The starting design is a 117-residue nanobody (VHH) against a cyanobacterial anti-sigma factor antagonist. Everything said here about structures and binding comes from computational prediction, not measurement.

Target sequence: MIKVIELSGILDGTQVDAFHQQIGEALETGASVILVDLEKVTFMDSSGLGALASAHKKVRAAGKRLSFCSIGEQVKILFELTSMDQVFEVFPNREAFDQTVLSGAVS

Starting nanobody: QVQLQESGGGLVQPGGSLRLSCAASGFTSSILVMRWYRQAPGEEREFVAFIFRSIDLTNYADSVKGRFTISRDNGKNTLYLQMNSLKPEDTAVYFCVATLKDLRLSWGQGTQVTVSS

Backbone model:
């Protein structure tokens, strides 16, 4: 039902293949909602952002929901500078996501 | 370094159409996202649409959804905004903006769109 993917450290080109594999596996196993937890991500470059954007497109094309949570200041600025803050569903933390999804408020 | 030049603005009657172009030059491989913003006299700049350069991911402001289409010419480094069913409230200077891979912004000089009978 819900798959949580926890990323950490520097999200750059070296992490792209592993992340895409995790997204593919989540969809293959029937996840309807995928949460990408960015709490431990300290830095993200353009390759990392591209990976998130590609995952968003893939998950949306499968008719499923992709959400993010717990973004740090550097990631927040990156999202704003690229307008991804207008595309991505971002929760302040895991608890806020859980309250929305587990309460049955998921639309 | 990336330079952007908008064109295609002009005067059009309500219900009409225009297509804006934004030609990118310089290190265009460094472009991550292309956007259109607009600014009416006395107002703040308003987001209109974006397109992610490396994938077909687009989004639009609610006020233009269904009427405007952002697109690009693969290989020619040109961004387009097709504006249909134009309304007087669409009157503004339209800016093309690029966010580069190093996160710097490059802005065009703007092109005027006027919707008036």
């Amino acid at each position: 039902m819900i798959k949580v993917i926890e990323l950490s450290g520097i999200l750059d080109g070296t992490q792209v293949d592993a992340f895409h594999q995790q997204i593919g596996e989540a969809l293959e196993t029937g996840a309807s909602v995928i949460l990408v937890d960015l709490e431990k991500v300290t830095f993200m470059d353009s390759s990392g952002l591209g990976a998130l954007a590609s995952a968003h497109k893939k998950v949306r094309a499968a008719g499923k929901r992709l959400s993010f949570c717990s973004i740090g200041e550097q990631v927040k600025i990156l999202f704003e500078l690229t307008s991804m803050d207008q595309v991505f569903e971002v929760f302040p933390n895991r608890e806020a996501f859980d309250q929305t999804v587990l309460s049955g408020a998921v639309s | 370094q990336v330079q952007l030049q908008e064109s295609g603005g002009g005067l059009v009657q309500p219900g009409g159409s225009l297509r804006l172009s934004c030609a990118a030059s310089g290190f265009t491989s460094s472009i991550l996202v292309m956007r259109w913003y607009r600014q009416a006299p006395g107002e703040e700049r308003e987001f209109v649409a974006f397109i992610f350069r490396s994938i077909d991911l687009t989004n639009y402001a609610d006020s233009v959804k269904g009427r405007f289409t952002i697109s690009r010419d693969n290989g020619k480094n040109t961004l387009y905004l097709q504006m249909n069913s134009l309304k007087p409230e669409d009157t503004a200077v339209y800016f093309c903006v690029a966010t580069l891979k190093d996160l710097r912004l490059s802005w065009g000089q703007g092109t005027q769109v006027t919707v008036s009978s």

Residues are numbered sequentially along each chain, not by an antibody scheme. The nanobody sits on a largely helical face of the target. Its CDR2 lies across the target's L49, G50, A53, H56 and K57 and extends to S83, M84, Q86 and V87, where framework residue F47 joins in. CDR1 and CDR3 meet the target's S46 and the stretch from L78 to S83.

Each candidate makes one substitution in the parent, the best design up to that point, and is compared with it.

## Candidate 1: R35Y

R35 in CDR1, which hydrogen-bonds to the target's S83 and the backbone of L81, becomes tyrosine. The substitution is predicted to destabilize the complex, and the parent stays. The variant cannot be placed reliably on the target. A rigid phenol probably cannot reproduce the bonds made by arginine's flexible, multi-donor side chain.

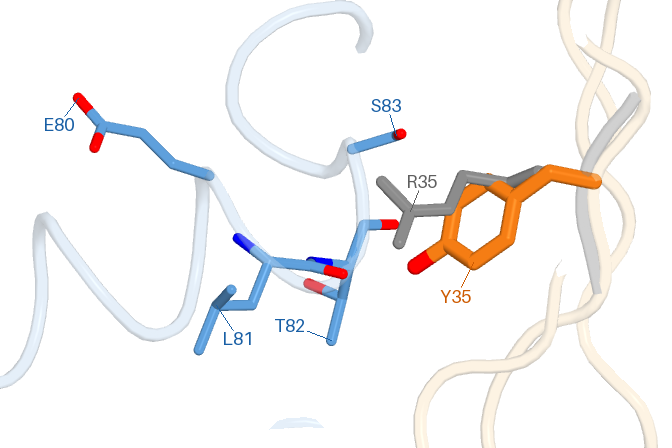
R35Y laid onto the parent's pose near target E80, L81, T82 and S83, with the old side chain gray, the new one orange and target residues blue. In every panel, a dashed line is a polar contact in that particular model; the text goes by what most predictions agree on, which may be fewer bonds.

## Candidate 2: R35F

Phenylalanine replaces the same arginine, the partner of target L81 and S83. Predicted affinity decreases, so R35 is kept. Again the pose is uncertain. Both aromatic replacements suggest that this site favors hydrogen-bond donors with arginine's reach.

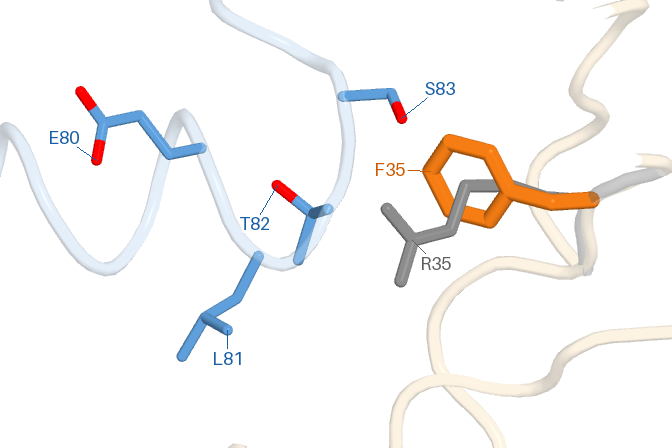
R35F laid onto the parent's pose beside target E80, L81, T82 and S83.

## Candidate 3: F52W

F52 in CDR2 rests against the target's L49, G50, A53 and M84, and here becomes tryptophan. This is predicted to boost binding, and the candidate becomes the parent.

W52 touches the same residues. Glycine and alanine leave a shallow spot on the target helix, which the broader indole probably covers more fully. Elsewhere, the nanobody's R35 gains contact with T82, Y37 hydrogen-bonds to S83, and F47 also reaches S83. Its I55 leaves A53, and its L57 leaves H56 and V87.

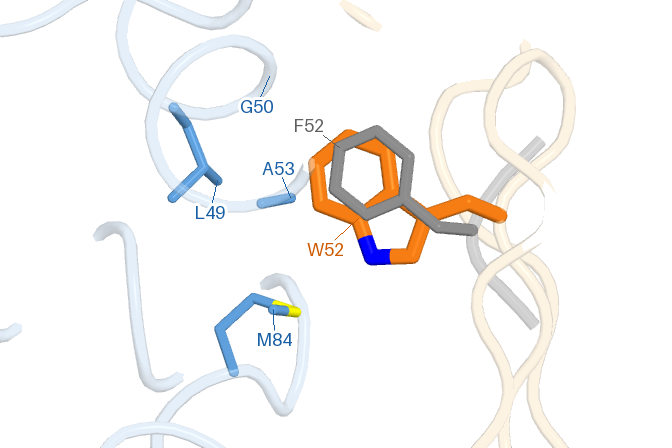
F52W against target L49, G50, A53 and M84.

## Candidate 4: L32P

Proline replaces L32, a CDR1 residue touching the target's S46. The predicted effect is strongly negative, and the parent is unchanged. No dependable pose emerges. Proline restricts the backbone and lacks an amide hydrogen, so it may distort the loop as well as remove the leucine contact.

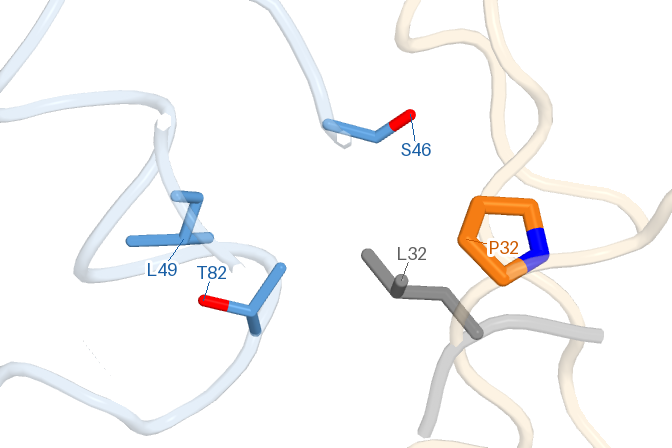
L32P near target S46, L49 and T82.

## Candidate 5: L105Q

L105 in CDR3 lies against the target's L81 in the current parent and is changed to glutamine. Predicted affinity is about the same, and leucine stays. Q105 keeps the contact and adds a hydrogen bond to the L81 backbone, while the nanobody's R35 loses touch with T82. The new bond may only repay the cost of taking a polar group out of water.

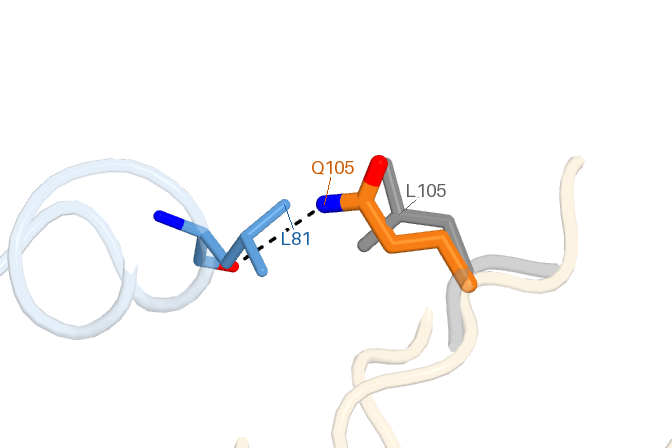
L105Q beside target L81.

## Candidate 6: F50W

F50 in CDR2, which contacts the target's S83, M84 and V87, is enlarged to tryptophan. The change is predicted to diminish binding and is dropped. The modelled placement is unreliable, but the larger ring may crowd this part of the interface.

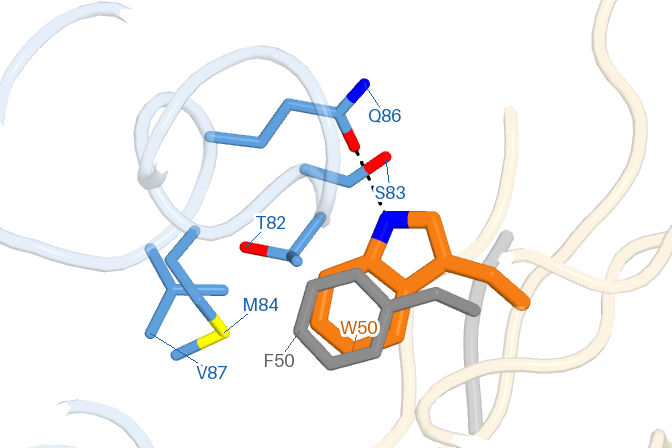
F50W near target T82, S83, M84, Q86 and V87.

## Candidate 7: F50S

The same phenylalanine, lying on target S83, M84 and V87, becomes serine. This is predicted to stabilize the complex, and F50S joins F52W in the parent.

S50 makes no lasting contact with the target, and the nanobody's L57 loses its contact with M84, so the contacts do not explain the gain. One reading that also fits F50W is that a large ring here hinders the seating of neighbouring residues.

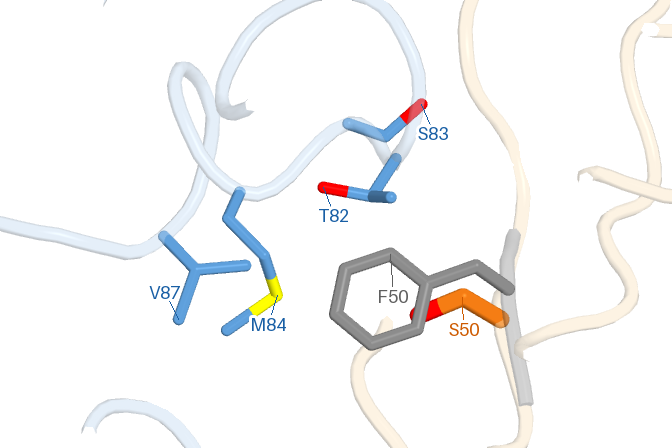
F50S near target T82, S83, M84 and V87.

## Candidate 8: W52V

Valine replaces the CDR2 tryptophan that covers target L49, G50, A53 and M84. Predicted affinity decreases sharply, and W52 remains. The variant has no well-defined pose. Valine is hydrophobic but probably too short to span this patch.

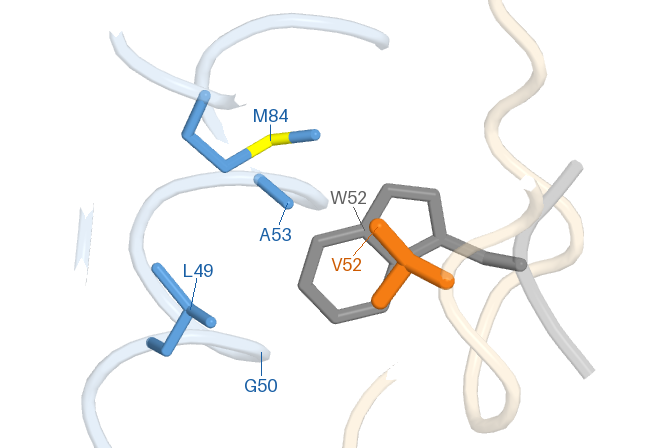
W52V facing target L49, G50, A53 and M84.

## Candidate 9: W52G

Glycine at the same position removes the side chain from target L49, G50, A53 and M84 altogether. It is predicted to destabilize the complex greatly and is not kept. The pose is again unresolved. With tryptophan ahead of phenylalanine, and valine and glycine far behind tryptophan, the patch appears to need a broad aromatic surface.

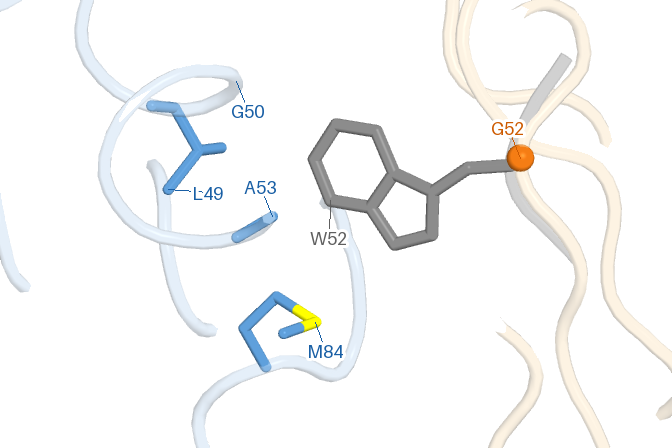
W52G laid onto the parent's pose by target L49, G50, A53 and M84.

## Candidate 10: T58S

T58 in CDR2, whose backbone hydrogen-bonds to the target's R60 in this parent, becomes serine. The predicted effect is neutral, and the parent stands. S58 has no persistent target contact, which suggests that the backbone bond contributes little.

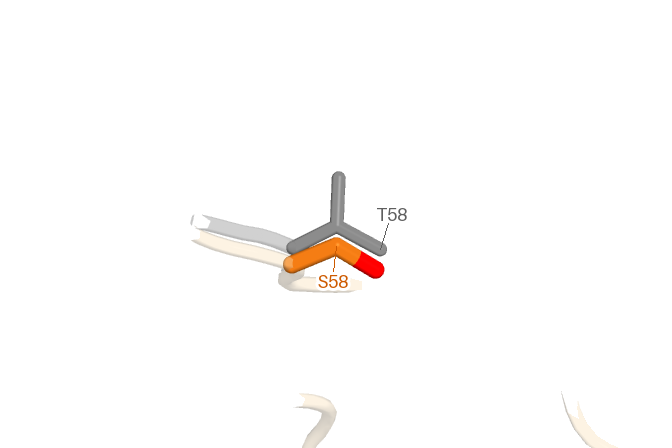
T58S, with no target residue close enough to be drawn.

## Candidate 11: N59Q

N59 in CDR2 now hydrogen-bonds to the target's R60 and touches V87. Glutamine lengthens it by one methylene. The substitution is predicted to diminish binding markedly, so asparagine stays.

Q59 touches Q86 and V87 but loses the bond to R60. The nanobody's Y37 also loses its bond to S83, and its L57 comes away from A53. The longer side chain probably misplaces the amide and shifts the surrounding interface.

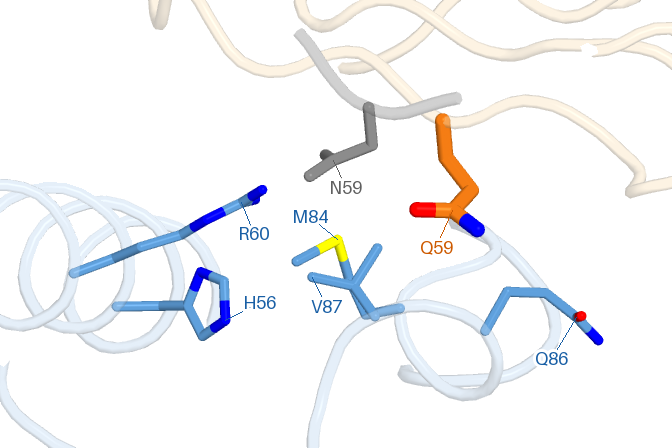
N59Q among target H56, R60, M84, Q86 and V87.

## Candidate 12: T58W

Tryptophan replaces the CDR2 threonine whose backbone bonds to target R60. Predicted affinity hardly moves, and T58 is retained. W58 finds no stable partner on the target, while the nanobody's R35 loses contact with T82 and its D56 loses a backbone bond to K57. Since both small and large residues are tolerated, this side chain probably points away from the interface.

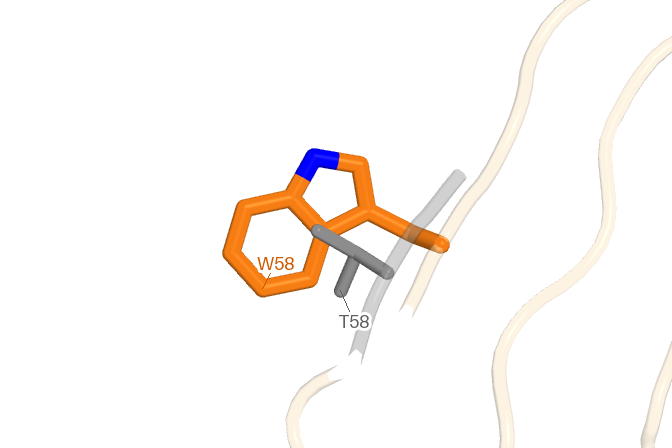
T58W, with no target residue near enough to show.

## Candidate 13: T99V

T99 in CDR3 hydrogen-bonds to the backbone of target L81 and touches T82. Valine has nearly the same shape, with a methyl in place of the hydroxyl. The predicted effect is large and negative, and the substitution is discarded. Although the variant's pose is uncertain, the similarity in shape points to the hydroxyl and its hydrogen bond as the important loss.

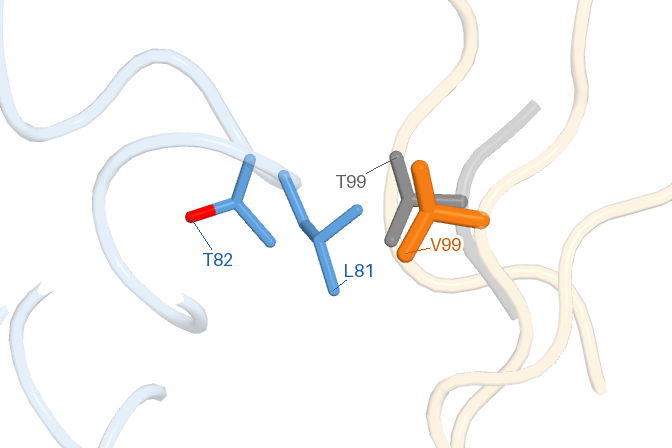
T99V next to target L81 and T82.

## Candidate 14: V33M

V33 in CDR1, in contact with the target's T82, becomes methionine. Predicted affinity decreases, leaving the parent in place. M33 still touches T82, so the contacts offer no clear explanation. A longer, more flexible chain may fit less well than compact valine.

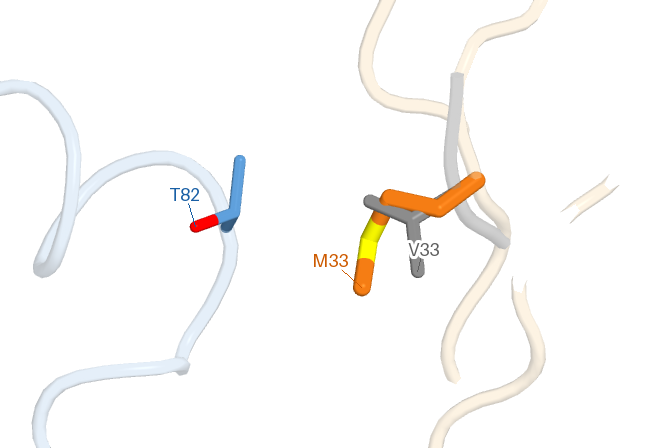
V33M against target T82.

## Candidate 15: L103F

L103 in CDR3, which touches the target's L78, is changed to phenylalanine. The substitution is predicted to boost binding substantially and is carried into the parent.

F103 keeps L78 and also reaches the target's D45, S46, L49 and T82. The ring probably fills a partly hydrophobic space between two target helices that leucine only borders. This appears to outweigh the loss of a backbone hydrogen bond from the nanobody's K101 to S46.

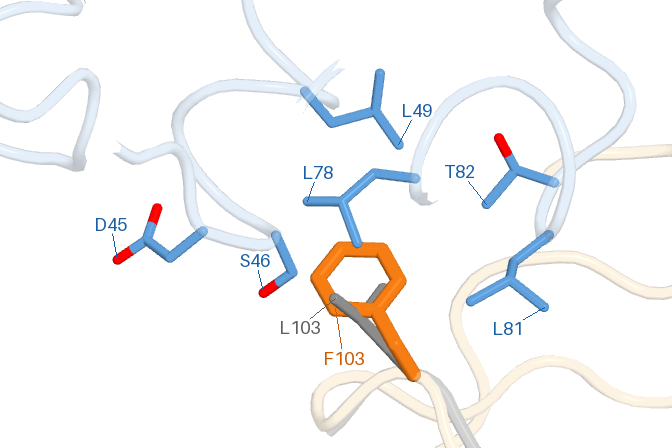
L103F among target D45, S46, L49, L78, L81 and T82.

## Candidate 16: S54T

The nanobody's S54, a CDR2 residue with no consistent target contact, becomes threonine. Binding is predicted to be essentially unchanged, and serine stays. T54 likewise stays clear of the target, which probably explains the tolerance. The nanobody's L57 regains M84, while R35 loses T82 and Y37 loses its bond to S83.

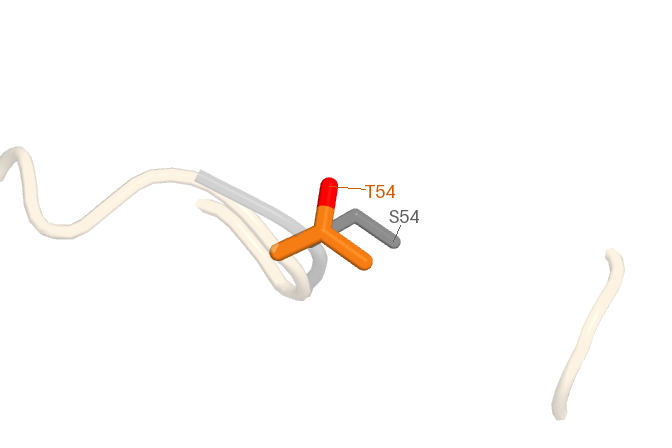
S54T, with no target residue within drawing range.

## The final design

The best design is candidate 15, which carries F50S, F52W and L103F. Its predicted affinity is far higher than that of the starting nanobody, and its interface is modelled with confidence.

Final nanobody: QVQLQESGGGLVQPGGSLRLSCAASGFTSSILVMRWYRQAPGEEREFVASIWRSIDLTNYADSVKGRFTISRDNGKNTLYLQMNSLKPEDTAVYFCVATLKDFRLSWGQGTQVTVSS

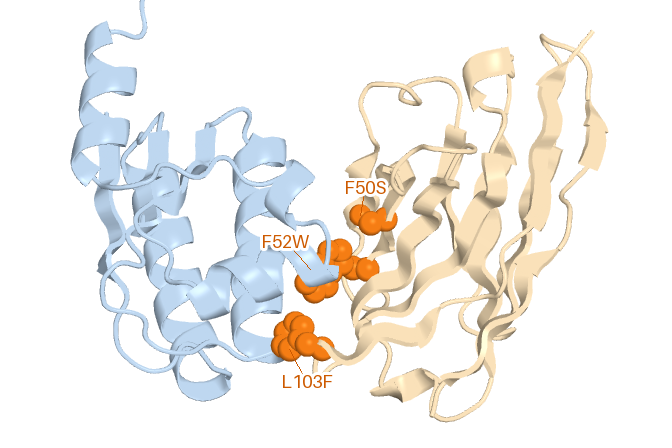
The final complex, with the target pale blue, the nanobody pale orange and the side chains that differ from the start as orange spheres.

## What the target wants

The predictions favor two aromatic anchors on the nanobody: tryptophan at 52, over the target's L49, G50, A53 and M84, and phenylalanine at 103, between its D45, S46, L49, L78 and T82. Beside these, they favor precisely placed polar groups. The nanobody's R35 and T99 both hydrogen-bond to the backbone of target L81, and R35 also bonds to S83. In the final model, the nanobody's Y37 adds a bond to S83 and its D56 forms a salt bridge with K57, though neither position is tested.

Elsewhere on the nanobody, compact side chains are favored: serine over an aromatic at 50, valine over methionine at 33, and asparagine over glutamine at 59, next to target V87. Positions 54, 58 and 105 tolerate the substitutions tried without predicted gain. The predictions argue against shrinking residue 52, putting an aromatic at 35, removing the hydroxyl at 99 or introducing proline at 32.